# Mutating a nanobody against a bacterial GFA family protein

Target, a bacterial GFA family protein (possibly one domain): MIRGACLCGAVRLRIEGPLPDPWACHCGQCRKQTGHHLASIEVPRACVAFEGLDAIGRYRASERAERGFCQTCGSTLYWRLDGCETIWIAMGLLDDIEGLHLTRHVHLADKGDYYDIPQTLGVGA

Starting nanobody: QVQLVESGGGVVQAGGSLRLSCAASGSISSIHSMAWYRQAPGNVRRLVAAISISFGSTNYEDSVRGRFTISRDNAENTVSLQMNSLKPEDTAIYYCNVSLIDFSRDEVYESWGQGTQVTVSS

This is the structural model for those sequences.
Amino acid sequence: MIRGACLCGAVRLRIEGPLPDPWACHCGQCRKQTGHHLASIEVPRACVAFEGLDAIGRYRASERAERGFCQTCGSTLYWRLDGCETIWIAMGLLDDIEGLHLTRHVHLADKGDYYDIPQTLGVGA
Amino acid sequence: QVQLVESGGGVVQAGGSLRLSCAASGSISSIHSMAWYRQAPGNVRRLVAAISISFGSTNYEDSVRGRFTISRDNAENTVSLQMNSLKPEDTAIYYCNVSLIDFSRDEVYESWGQGTQVTVSS
Repeated sequence: MIRGACLCGAVRLRIEGPLPDPWACHCGQCRKQTGHHLASIEVPRACVAFEGLDAIGRYRASERAERGFCQTCGSTLYWRLDGCETIWIAMGLLDDIEGLHLTRHVHLADKGDYYDIPQTLGVGA
Repeated sequence: QVQLVESGGGVVQAGGSLRLSCAASGSISSIHSMAWYRQAPGNVRRLVAAISISFGSTNYEDSVRGRFTISRDNAENTVSLQMNSLKPEDTAIYYCNVSLIDFSRDEVYESWGQGTQVTVSS
């Protein structure tokens, strides 16, 4: 059982089961929503439980997907495609993420010029 | 664009085994699931087995459950289908399929291999 919360604690979540490695999305939507890139994990919707639902804001840039955020503090929560059994949870919400590595990067053509993608050699080495 | 190359098809006696392999190349970073479909003559293409790249969960058509095993190898861009206890009704063209997610357009789309023939003689 993995737990997480937004910055202010108004939205809390729990995820059952083992977590996969995260993906970093560098597309324009993810950059505008977060101020950088969005690192997130794909999990089955049935494995995630949210508390503080009244604090969740929802934004739709298209008719096909929803982006969740905390209405109080602005924390990015999720991206969810309509009709899909999975949901992508922002990594920054999660408390215990030992053994996970950000190794997959998508939409690099839209990446900001102000940063580089680090090598996976133990990051920070 | 993603290119898919299947291998391992052929002719086998009923009760035998085959292993199909599919290698993905090109713009593979957005692949979030891989699958095998099959199409017998005069029929629609149907899912046989699928595997999630993110969490490794598998899904099988009822008629192959317990006989077929989908797996992803160490490279993460290759998927295999081990087919045991083959029956004449397994005869079909088998297609590799990948599902790609595009966060920039809020879409999921697919790419297909050319197909490999599996023939099970009775």

Numbering runs sequentially along each chain. The binder's CDR3 lay across the target's aromatic W23, W79 and W88, CDR2 sat by target E42, and CDR1 approached target R104. Every structure and outcome here was computed, with nothing measured in a laboratory.

## Trial 1: F55→Y and R105→Y

Binder F55 rested against target E42, P44 and T86, while R105's backbone hydrogen-bonded to target R64. The mutations left an about equally good predicted binder and were not kept. Y55 met target P20 and P44, and Y105 retained the backbone bond, which needs no particular side chain.

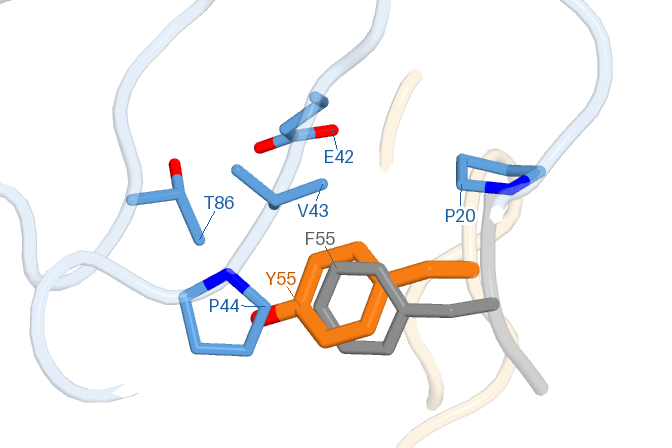
F55→Y near target P20, E42 and P44, with the old side chain gray, the new one orange and target residues blue. Here and below, any dashes link polar atoms that lie close in one sampled model; the discussion ignores those that don't recur across predictions.

## Trial 2: S30→W and S54→Y

Binder S30 grazed target W23 and V106; S54 touched target P20 and hydrogen-bonded to E42. For modelled binding, the pair was highly unfavorable. No reliable pose emerged, perhaps because one or both rings were too bulky.

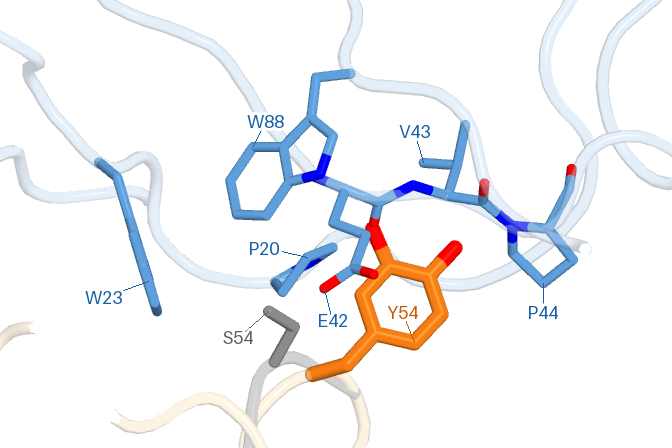
S54→Y near target P20, W23 and E42.

## Trial 3: I28→L and I101→E

Binder I28 only brushed target R104, whereas I101 nestled against target W23, W79 and W88. With these mutations, predicted affinity fell sharply. The binder could not be placed confidently, and a charge among the tryptophans seemed the likelier cause.

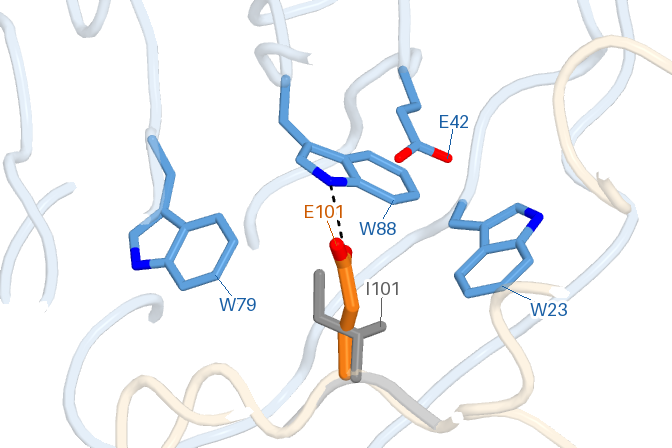
I101→E near target W23, W79 and W88.

## Trial 4: I28→T and S29→F

Beside the marginal I28, binder S29 made a backbone hydrogen bond to target R104. The mutations rendered the binder less potent than the working design in the prediction. T28 stayed marginal, while F29 kept the bond and reached target G122, V123 and G124. These contacts did not explain the decline.

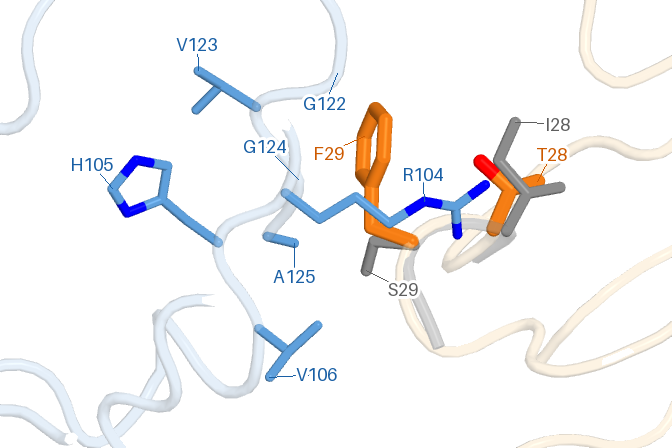
S29→F and I28→T near target R104 and V123.

## Trial 5: I31→D and I101→D

Binder I31's backbone bonded to target R104, and I101 lay against the target's tryptophans. Computed binding dropped steeply, with no convincing pose. A carboxylate at 101 probably again gave up water without compensation, though D31 may have contributed.

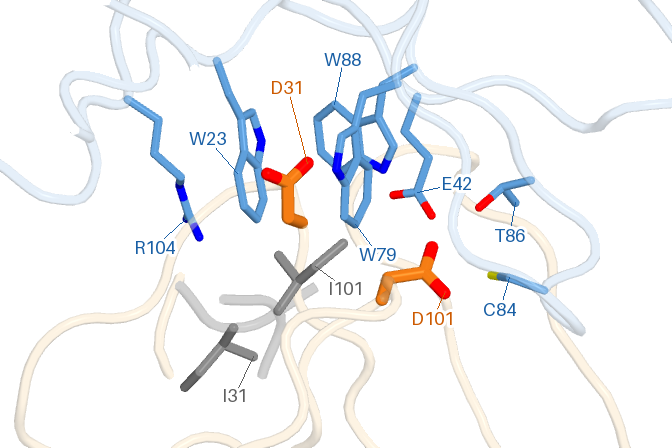
I101→D and I31→D, overlaid on the earlier design's pose, near target W79, W88 and R104.

## Trial 6: S29→Y and D106→G

Binder S29 had its backbone bond to target R104. D106 hydrogen-bonded to target S62, W79 and, through its backbone, R64, and touched A65. The mutations left a weaker predicted binder. Y29 reached target G122 to G124, much as F29 had, but G106 made only glancing contacts, and binder F103 lost its backbone bond to target Q29. Losing that polar network plausibly hurt, although Y29 may have shared the blame.

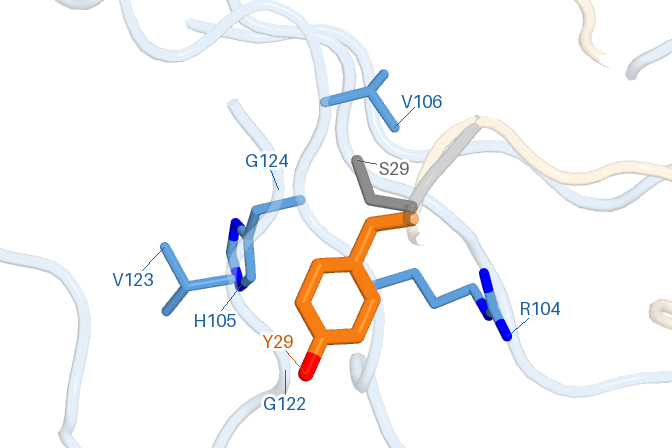
S29→Y near target R104, G122 and V123.

## Trial 7: F103→L and S104→E

Binder F103 sat among target W23, C25, W79, W88 and V106, and S104 touched target C27; both backbones bonded to target Q29. The predicted effect was strongly unfavorable, and no pose was trustworthy. Leucine may have underfilled the site, or glutamate crowded C27.

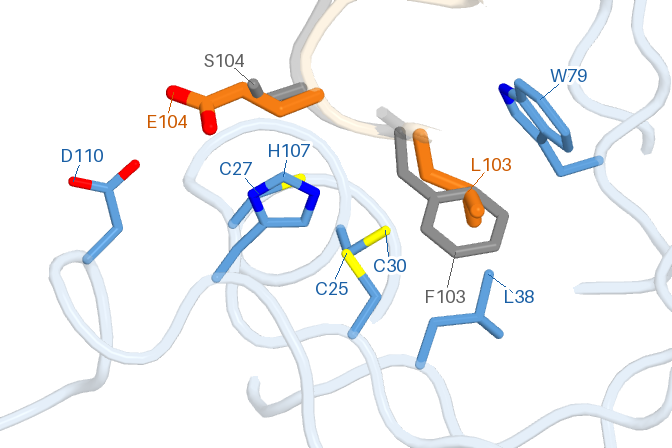
F103→L and S104→E near target C25, C27 and W79.

## Trial 8: S29→D and V108→I

Binder S29 bonded through its backbone to target R104, and V108 leaned on target L81. Predicted affinity increased, and this became the working design. Both contacts persisted. Aspartate may have complemented R104's positive charge, or the larger isoleucine may have covered L81 better.

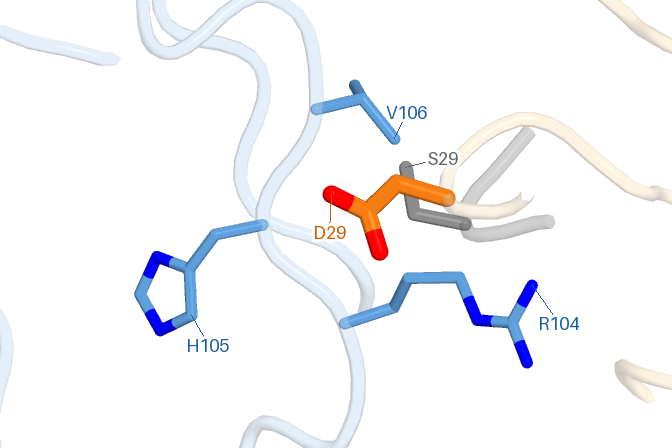
S29→D near target R104, H105 and V106.

## Trial 9: I31→Y and F55→I

Binder I31 had a backbone bond to target R104, and F55 now spanned target P20, E42, V43 and P44. The mutations rendered the binder about as potent in the model and were set aside. Y31 merely skimmed target W23, and I55 retained only E42. New contacts, including binder S54 against target W23 and W88, perhaps compensated.

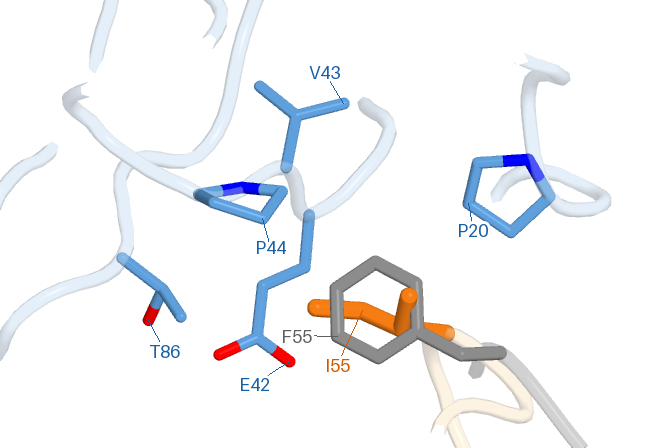
F55→I near target P20, E42 and P44.

## Trial 10: F103→Y and R105→F

Binder F103 occupied its aromatic site, now also bonding to target H107, and R105's backbone held target R64. Expected binding went far down, without a dependable pose. Since an aromatic residue at 105 had been tolerated in trial 1, suspicion fell on Y103's added hydroxyl.

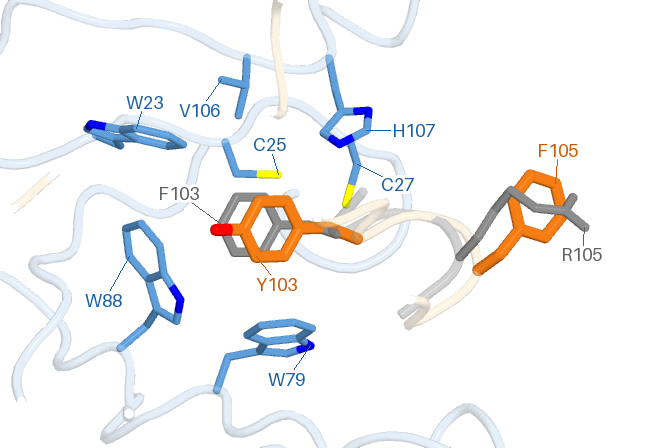
F103→Y and R105→F near target C25, W79 and W88.

## Trial 11: S30→Y and F103→Y

Binder S30 lightly touched target W23, R104 and V106, while F103 filled the site beside W79 and W88. The mutations left a much weaker predicted binder with no settled pose. Both Y103 and a large ring at 30 had appeared in earlier large losses, so either could have been responsible.

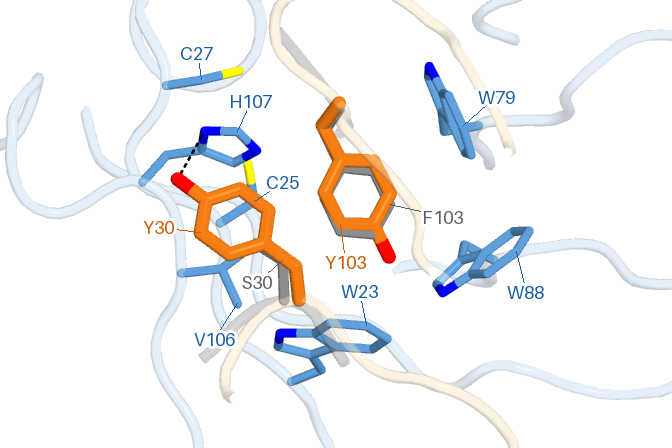
F103→Y and S30→Y near target W23, W79 and V106.

## Trial 12: D29→R and I31→T

Binder D29 and I31 both made backbone bonds to target R104. The change was very unfavorable for computed binding, and the pose became uncertain. Repulsion between the new arginine and R104 would fit, but T31's part could not be separated.

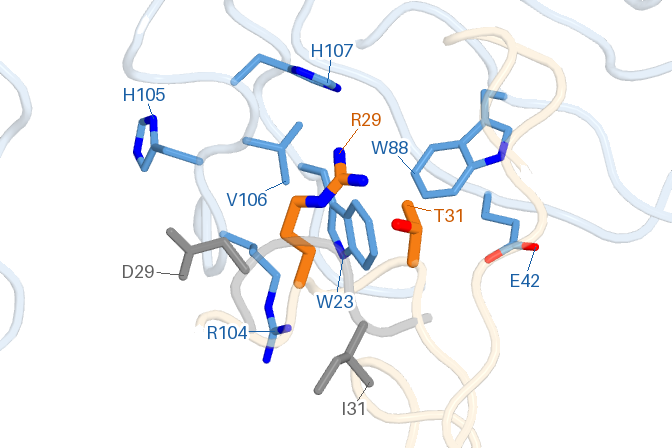
I31→T and D29→R, overlaid on the earlier design's pose, near target W23 and R104.

## Trial 13: S54→D and F103→L

Binder S54 touched target P20 and hydrogen-bonded to E42, and F103 lay among the target's tryptophans. Modelled affinity decreased greatly, leaving no credible pose. D54 may have repelled E42, while L103 again removed a ring from an aromatic site.

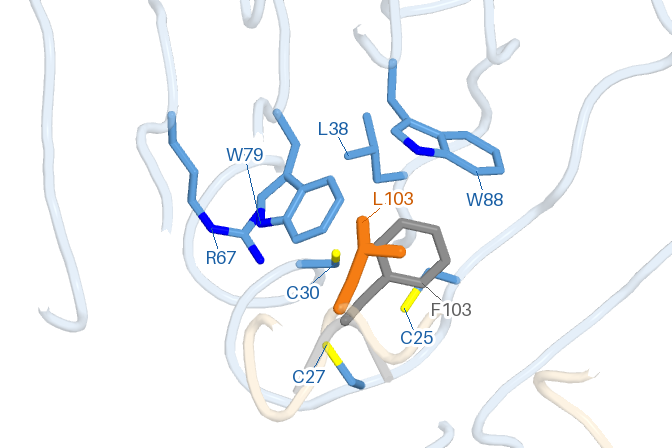
F103→L near target C25, W79 and W88.

## Trial 14: H32→V and S104→A

In the working design, binder H32 hydrogen-bonded to target E42, and S104 touched target C27 and bonded to Q29. The mutations rendered the binder more potent in the prediction and were carried forward. V32 traded E42 for target W23, which binder F103 stopped contacting. A104 kept both of serine's contacts, suggesting that the hydroxyl was dispensable. Either small nonpolar residue may have suited its surroundings better.

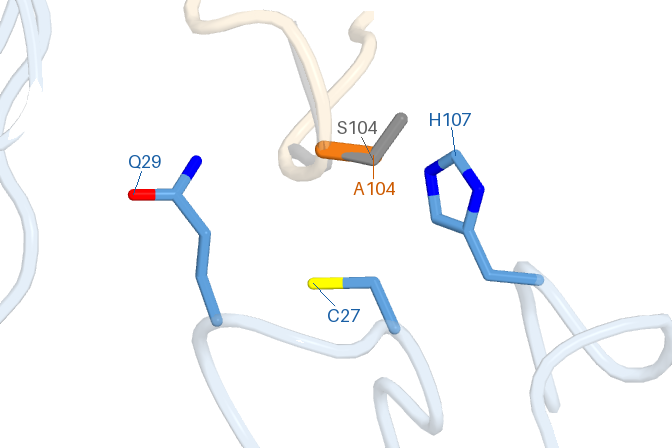
S104→A near target C27, Q29 and H107.

## Trial 15: S30→L and S54→T

Binder S30 scarcely reached target W23 and V106; S54 touched target P20 and bonded to E42. Predicted binding went up, and the working design took both mutations. L30 settled against target V106 and H107, and T54 kept the E42 bond while meeting W23. Binder F103 regained W23, and binder R72 no longer lay near the like-charged target R104. Modest nonpolar additions apparently fitted where large rings had not.

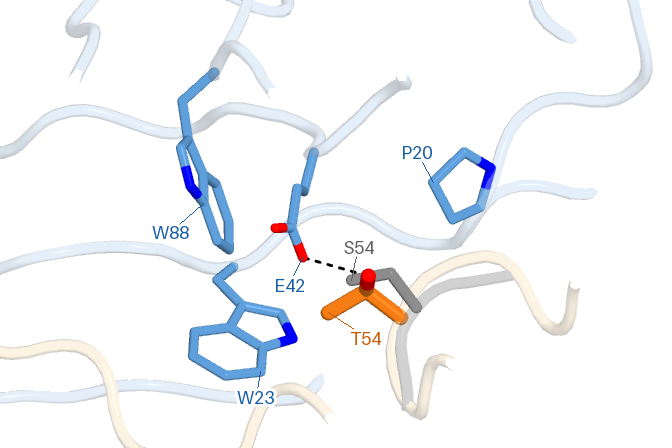
S54→T near target W23, E42 and W88.

## Trial 16: D29→E and I31→V

Binder D29 bonded through its backbone to target R104, while I31 by now only grazed target W23 and R104. The mutations left predicted binding about unchanged and were not adopted. E29 kept the bond and added target V106, and V31 remained peripheral. Preserving the negative charge may have sufficed.

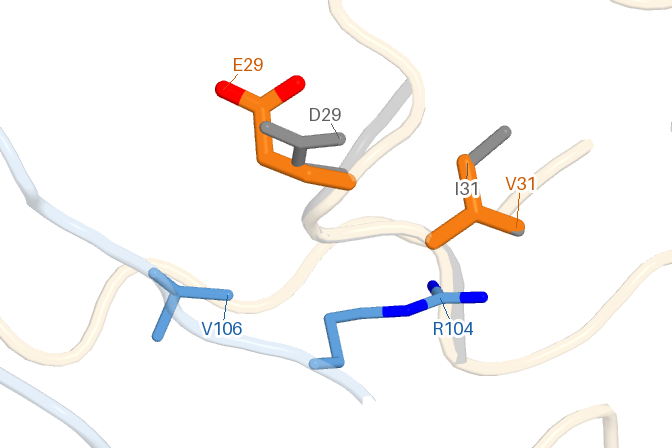
D29→E and I31→V near target R104 and V106.

## The final design

The best design came from trial 15 and carried S29→D, S30→L, H32→V, S54→T, S104→A and V108→I. It was predicted to bind far better than the starting nanobody, with moderate confidence in its interface.

Final sequence: QVQLVESGGGVVQAGGSLRLSCAASGSIDLIVSMAWYRQAPGNVRRLVAAISITFGSTNYEDSVRGRFTISRDNAENTVSLQMNSLKPEDTAIYYCNVSLIDFARDEIYESWGQGTQVTVSS

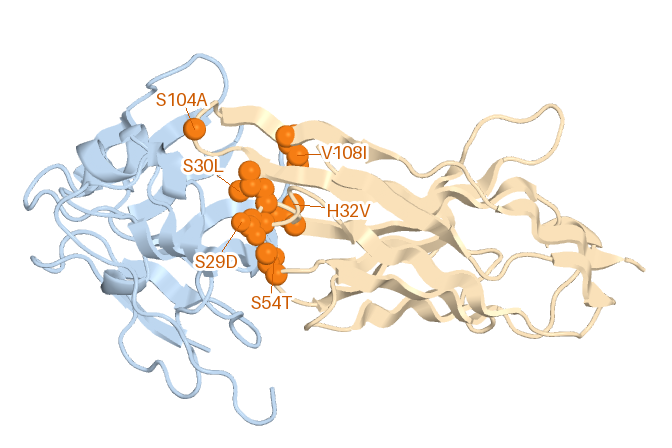
The final complex, with the target pale blue, the binder pale orange and side chains differing from the start as orange spheres.

## What this target wants

Because mutations came in pairs, each preference is an inference. The predictions favored a nonpolar CDR3 core, with binder I101 and F103 against target W79 and W88. Around it they favored a small residue at 104 beside target C27, D106 bonding to target S62 and W79, and isoleucine at 108 against target L81.

In the other loops, they favored an acidic residue at binder 29 near target R104, leucine at 30 against target V106, valine at 32 against target W23, and a small hydroxyl-bearing residue at 54 for target E42. Binder positions 31, 55 and 105 tolerated some variation.

The predictions argued against acidic residues at binder 54, 101 or 104, leucine or tyrosine at 103, glycine at 106, arginine at 29, and large rings at 29, 30 or 54.